Q: A methionine on a target helix lies against two helices of an 85-residue minibinder. The target is a polyhydroxyalkanoic acid system family protein from Gammaproteobacteria.

The target sequence is MSRIYIQRDHDLDAKTLQQRAENLASQLRSEFGGDYRWEGNTVHYHYSGGIDARLTLQKDDILVDVKLGVLMLMAKKPLERKIHKYLDKHLA

The starting binder is SPPEDVELVIAELKKLVKKGDEERLKVAIYNTMPGLKYEKEYLEEVIRETGSKKTKKKLKRNRKMIKKFSKTAKKLIKELKAINN

In silico complex, binder last:
Amino acid sequence: MSRIYIQRDHDLDAKTLQQRAENLASQLRSEFGGDYRWEGNTVHYHYSGGIDARLTLQKDDILVDVKLGVLMLMAKKPLERKIHKYLDKHLA
Amino acid sequence: SPPEDVELVIAELKKLVKKGDEERLKVAIYNTMPGLKYEKEYLEEVIRETGSKKTKKKLKRNRKMIKKFSKTAKKLIKELKAINN
């Protein structure tokens, strides 16, 4: 099991941050399939092919925790870069 | 490390062949190939911007991995289809 863990500060209001987190989860669903759901301040995305992602929204930061199965190892670096790029663009 | 990761993925794909799980094998292959291609595109961009000799070596390895994975994936699908028939 391989892991991506990212912590980023933000100055967004809660509603905007929620929309940005949901959009990222929706992009993962569009790319790989699977589904996502909200549990309080966390959106959980799960794809049975080997992705389990949690995006936890906090007042001053966001925590991104992605667990990858063996079959997703070759996608790890590209996925990590895409997540960083998304956060750079949408949390600034 | 990308070469070690490709070998781990191939070993996992071979387990799917032994189980006769054609649908999971196809899905695993479908999800793996874009990662290698996106990495290729990234390395090409870094070379354009920096001319890095280390990055040129990484691209050469990445291209070999794409060829190896493509050939192996095609072979494994064919093997699994032969078993299921």
């Amino acid at each position: 099991m391989s892991r991506i863990y990212i912590q980023r500060d933000h100055d967004l209001d809660a509603k905007t941050l929620q929309q940005r987190a949901e959009n990222l989860a929706s992009q993962l669903r569009s790319e790989f399939g699977g589904d996502y759901r909200w549990e309080g301040n966390t959106v959980h995305y799960h794809y049975s092919g080997g992705i389990d992602a949690r995006l936890t929204l906090q007042k001053d930061d966001i925590l991104v925790d992605v667990k990858l199965g063996v079959l997703m190892l070759m996608a790890k670096k590209p996925l990590e870069r895409k997540i960083h790029k998304y956060l750079d663009k949408h949390l600034a | 490390s990308p070469p070690e990761d490709v070998e781990l993925v191939i070993a996992e794909l071979k387990k799917l062949v032994k189980k006769g799980d054609e649908e999971r094998l196809k899905v695993a292959i479908y999800n793996t190939m874009p990662g290698l291609k996106y990495e290729k595109e990234y390395l090409e961009e870094v070379i354009r911007e920096t001319g890095s000799k280390k990055t040129k070596k990484k691209l050469k390895r990445n291209r070999k991995m794409i060829k190896k994975f493509s050939k192996t994936a095609k072979k494994l699908i064919k093997e699994l289809k032969a078993i299921n028939n």

How are changes to this binder judged?

A: Structures and outcomes alike are computed, not measured, with each change's effect inferred from how a predicted interface is rated. Each candidate is made from the working design, the best so far, and compared with it.

Q: That methionine is M74, and binder V9, on helix 1, rests against it. What does V9K do?

A: Predicted binding is sharply reduced, and the candidate has no reliable placement on the target. The likely cause is a charged group pushed into a nonpolar contact, where it loses water without gaining a partner. V9 stays.

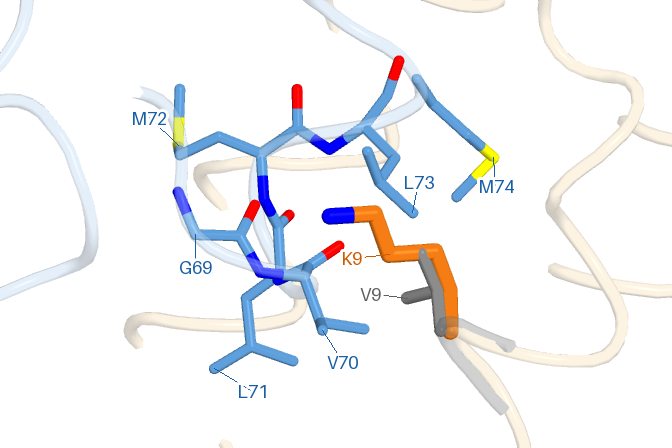
V9K is overlaid on the earlier pose beside target residues G69 to M74, with the old side chain gray, the new one orange and the target's residues blue. These views use one predicted model apiece and draw its polar contacts as dashes; some don't hold up in repeat predictions, and the text doesn't count them.

Q: On helix 2, binder Y38 touches target P78. What about Y38E?

A: This candidate is predicted to bind far better and becomes the working design. E38 still touches P78 and forms a salt bridge with target K82, though it also lies near the like-charged target E31. A smaller polar side chain may suit these charged surroundings better than an aromatic ring, with the bridge a possible extra.

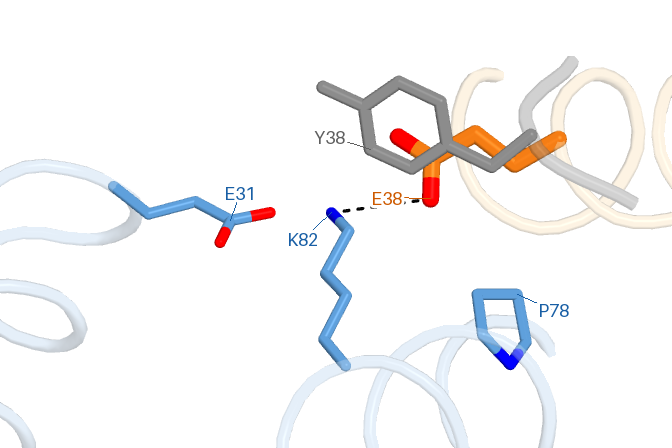
Y38E is shown with target E31, P78 and K82.

Q: Next door, binder E39 contacts target K77 and makes a salt bridge with R81. How does E39V fare?

A: It is computed to be strongly unfavorable, leaving the bound arrangement uncertain. Valine cannot pair with arginine, and its branching near the backbone suits helices less well. Either could contribute, and E39 is kept.

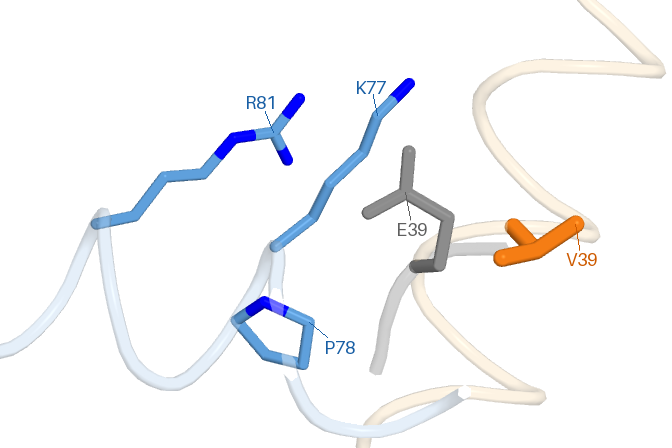
E39V appears beside target K77, P78 and R81.

Q: Binder L36 meets target M74 from helix 2. What happens with L36S?

A: The candidate is expected to be a much weaker binder, and no dependable pose emerges. Serine is short and polar, so it probably leaves bare the methionine surface that leucine covers. L36 remains.

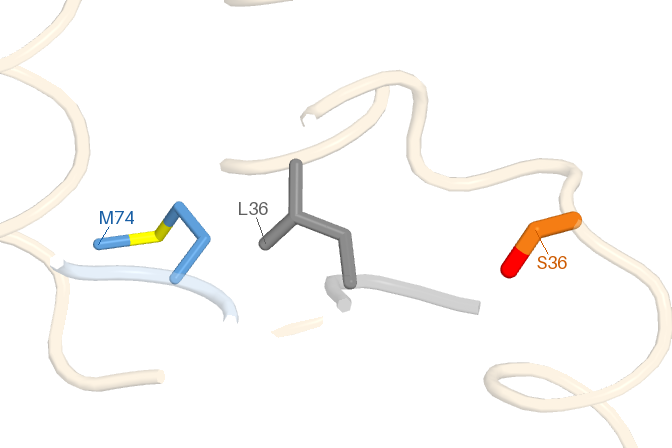
L36S is laid onto the earlier pose next to target M74.

Q: Farther along helix 2, binder Y42 leans on target R81. And Y42F?

A: Predicted binding is essentially unchanged. Phenylalanine leans on R81 too, which suggests that the ring makes the contact and the hydroxyl adds little. The working design keeps tyrosine.

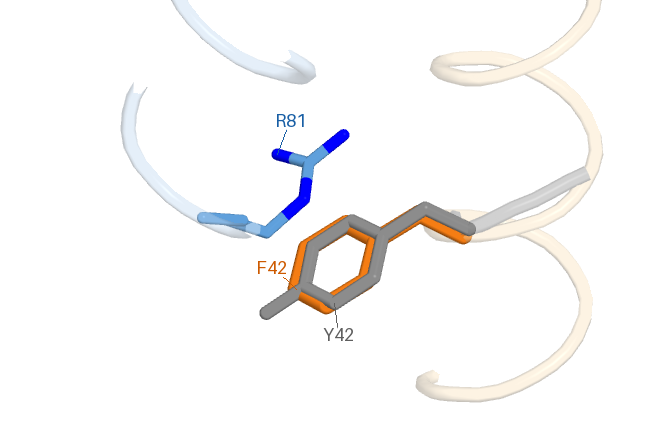
Y42F is drawn with target R81.

Q: Back on helix 1, binder V6 touches target M74. What does V6L do?

A: Predicted binding is greatly improved, and L6 joins E38 in the working design. Leucine touches the same methionine, while binder L13 gains contact with target L71 and binder D5 loses contact with M74. Its longer reach may seat the helix better against this nonpolar patch.

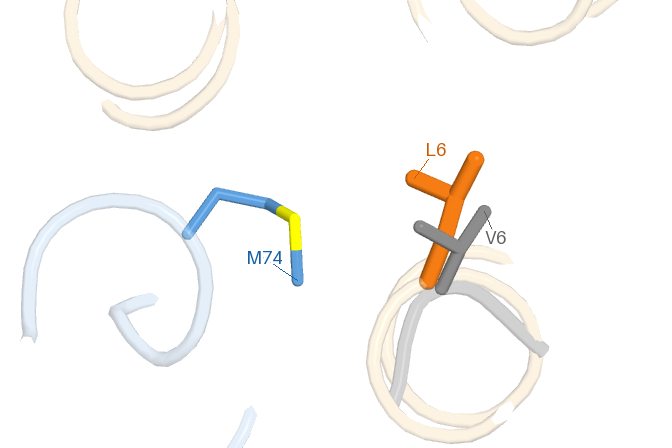
V6L is shown against target M74.

Q: Binder E38 touches target P78, pairs with K82 and sits near E31. With L6 present, what comes of reverting it through E38Y?

A: The candidate is predicted to bind worse, so E38 stays. Tyrosine keeps the P78 contact but loses both the salt bridge and the like-charge encounter. Glutamate is thus preferred to tyrosine with either residue at position 6, perhaps because the ring fits this polar edge poorly.

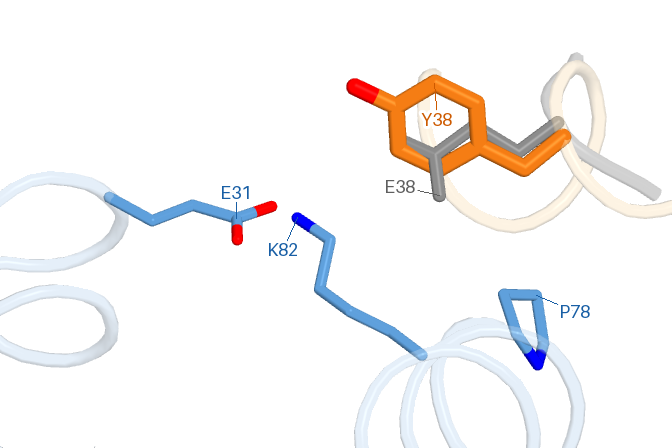
E38Y appears with target E31, P78 and K82.

Q: Binder T32, on helix 2, also lies against target M74. How about T32W?

A: That change is computed to be highly unfavorable, and the binder cannot be placed with confidence. Tryptophan is probably too large for the space threonine occupies, so T32 is retained.

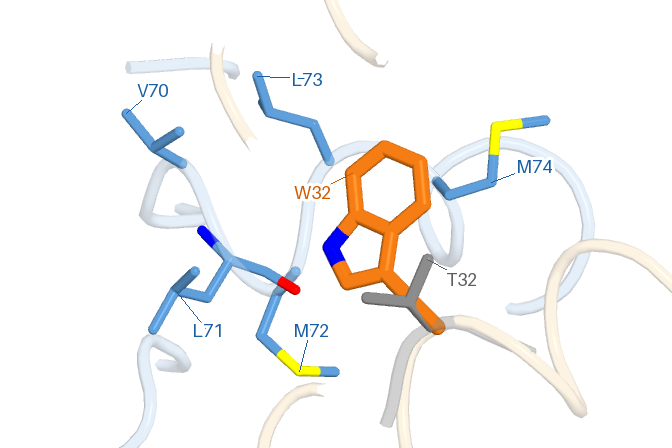
T32W is drawn beside target residues V70 to M74.

Q: Binder P34, in the same helix, has no consistent contact with the target. What does P34K do?

A: This candidate is expected to be a stronger binder, and K34 is carried forward. The lysine lies against target E31 and forms a salt bridge with it, although the positive target K82 is close. Removing proline may also steady the helix, and this comparison cannot separate the two effects.

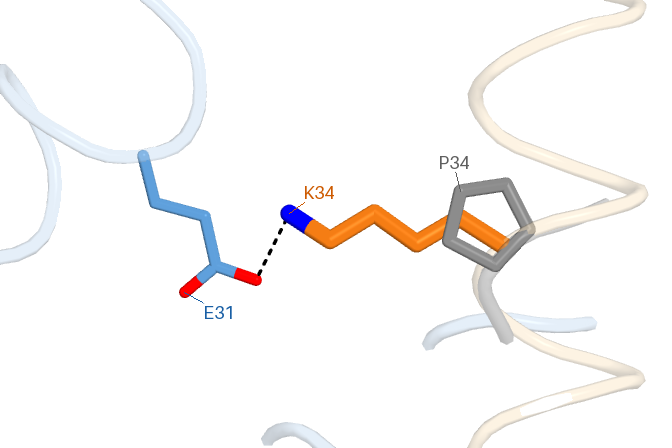
P34K is shown with target E31.

Q: Binder E38 still touches target P78 and bridges to K82, near E31. What about E38T?

A: Predicted binding stays about level, and the working design keeps E38. Threonine touches P78 with neither the bridge nor the like-charge encounter, and binder K34 is no longer close to K82. Lost attraction and relieved repulsion may cancel. The bridge appears dispensable here, so glutamate's advantage over tyrosine may come partly from losing the ring.

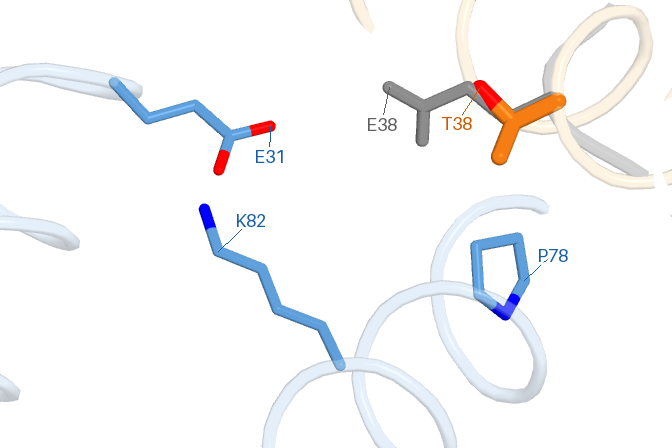
E38T is pictured among target E31, P78 and K82.

Q: Binder A28, on helix 2, touches L71 in a target loop. How does A28G fare?

A: It is computed to be roughly neutral. Glycine only grazes L71, which suggests that alanine's methyl group contributes little. A28 stays.

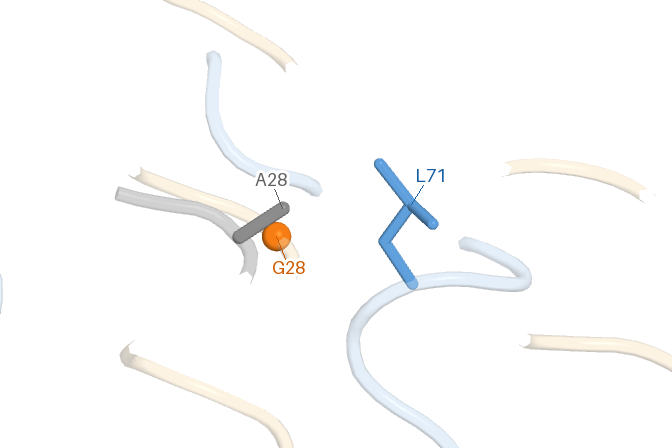
A28G appears next to target L71.

Q: Binder N31 hydrogen-bonds to Y47 on a target strand and touches target M72. And N31H?

A: The candidate is predicted to bind about equally well, so N31 remains. Histidine gives up the hydrogen bond, keeps M72 and reaches target F32. The new ring contact may compensate, or the bond may matter little.

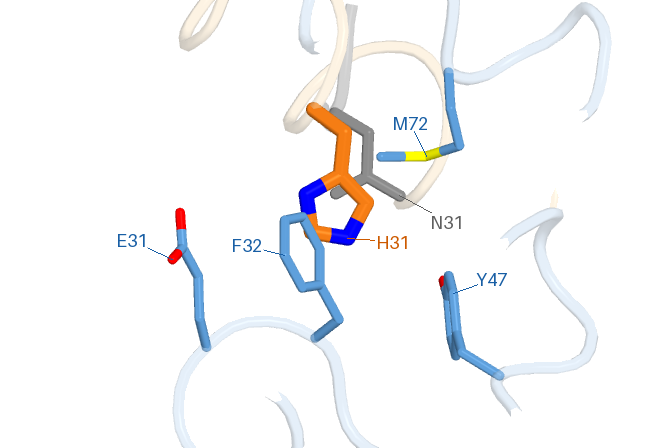
N31H is shown with target E31, F32, Y47 and M72.

Q: Binder L6 rests on target M74. What happens with L6I?

A: Predicted binding hardly moves, and L6 is kept. Isoleucine still meets M74, which regains contact with binder D5 and loses it with binder M65 on helix 3. Isoleucine branches like valine but is as large as leucine, so size seems to matter more than branching here.

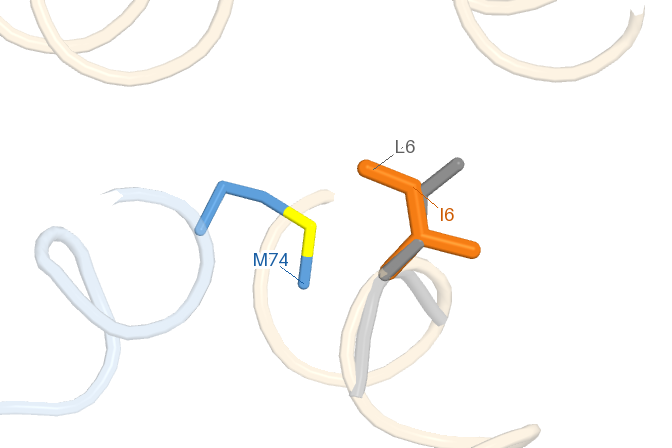
L6I is drawn against target M74.

Q: At the start of helix 1, binder P2 only brushes target M74 and K77. What does P2W do?

A: The candidate is expected to be neither a stronger nor a weaker binder, and P2 stays. Tryptophan makes fuller contact with both residues, while binder M65 loses M74. One contact may simply replace another.

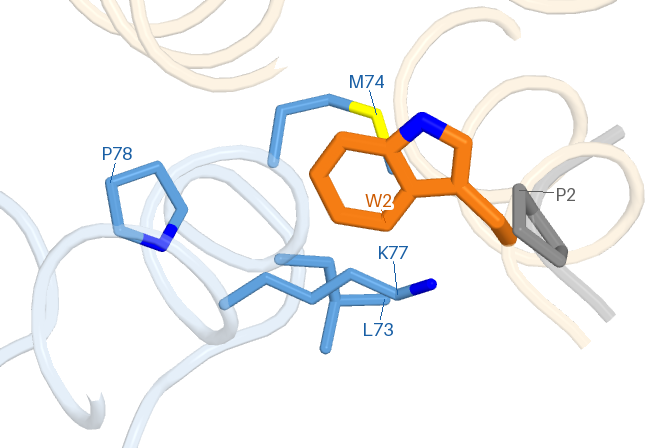
P2W appears with target L73, M74, K77 and P78.

Q: Binder R24, on helix 2, has no lasting target contact. How about R24K?

A: Predicted binding is effectively unchanged. Lysine finds no steady partner either and preserves the charge, so the target probably sees little difference. R24 is retained.

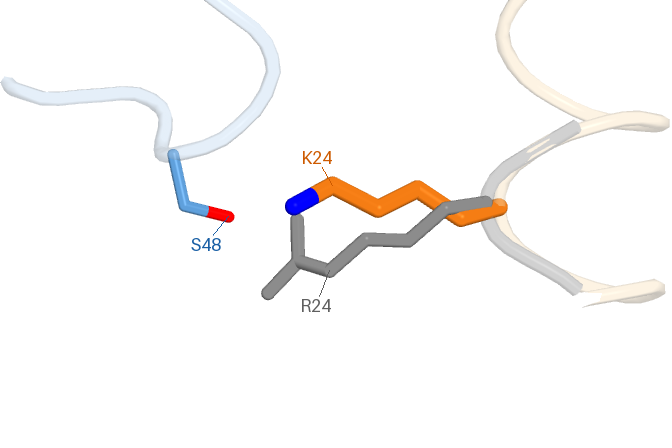
R24K is shown with target S48.

Q: Binder G35, also on helix 2, lightly touches target M74, A75 and P78. What comes of G35F?

A: Predicted binding is reduced, so G35 stays. Phenylalanine presses against target F32, M72, M74, A75 and P78, but binder N31 loses its hydrogen bond to Y47 and its contact with M72. The ring may crowd its neighbor out of position. Since N31H sheds that bond at no evident cost, the bond alone is unlikely to explain the result.

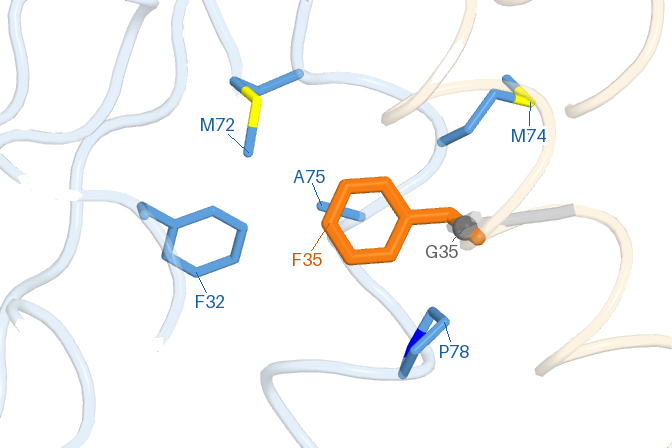
G35F is drawn among target F32, M72, M74, A75 and P78.

Q: Which design comes out best overall?

A: The one carrying V6L, P34K and Y38E, which is predicted to bind far better than the start and has a confidently modelled interface. Its sequence is SPPEDLELVIAELKKLVKKGDEERLKVAIYNTMKGLKEEKEYLEEVIRETGSKKTKKKLKRNRKMIKKFSKTAKKLIKELKAINN

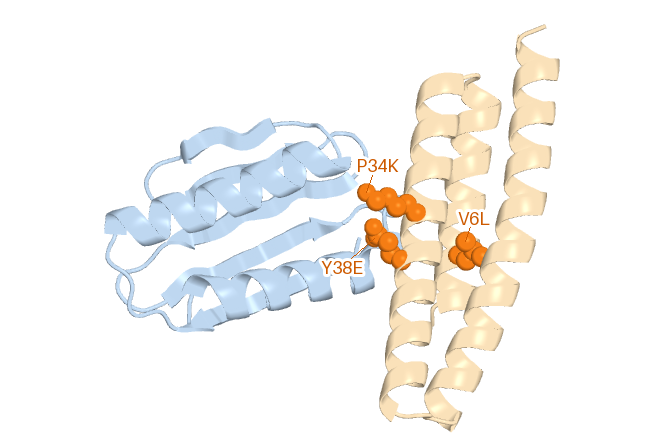
The whole final complex shows the target in pale blue and the binder in pale orange, with the side chains changed by V6L, P34K and Y38E as orange spheres.

Q: What does this target want from a binder?

A: The predictions favor a snug, mostly nonpolar surround for target M74, formed by binder L6, T32, L36 and M65. That means leucine or isoleucine at 6, a compact side chain at 32 and leucine over serine at 36. Nearby, valine is strongly preferred to lysine at 9. Binder D5, L8, E12 and L13 extend the interface over target V70, L71 and L73, though no candidate tests them.

Beside that patch, the predictions favor polar partners for the target's charged residues: glutamate at binder 39 for R81, lysine at 34 for E31, and glutamate or threonine at 38 beside P78. They accept tyrosine or phenylalanine at 42, and the changes tried at 2, 24, 28 and 31 make little difference.

They disfavor a positive charge at binder 9, valine in place of the acid at 39, and the bulky aromatics tried at 32, 35 and 38. Touching more of this target does not by itself improve predicted binding, which seems to depend on each side chain fitting the space and chemistry around it.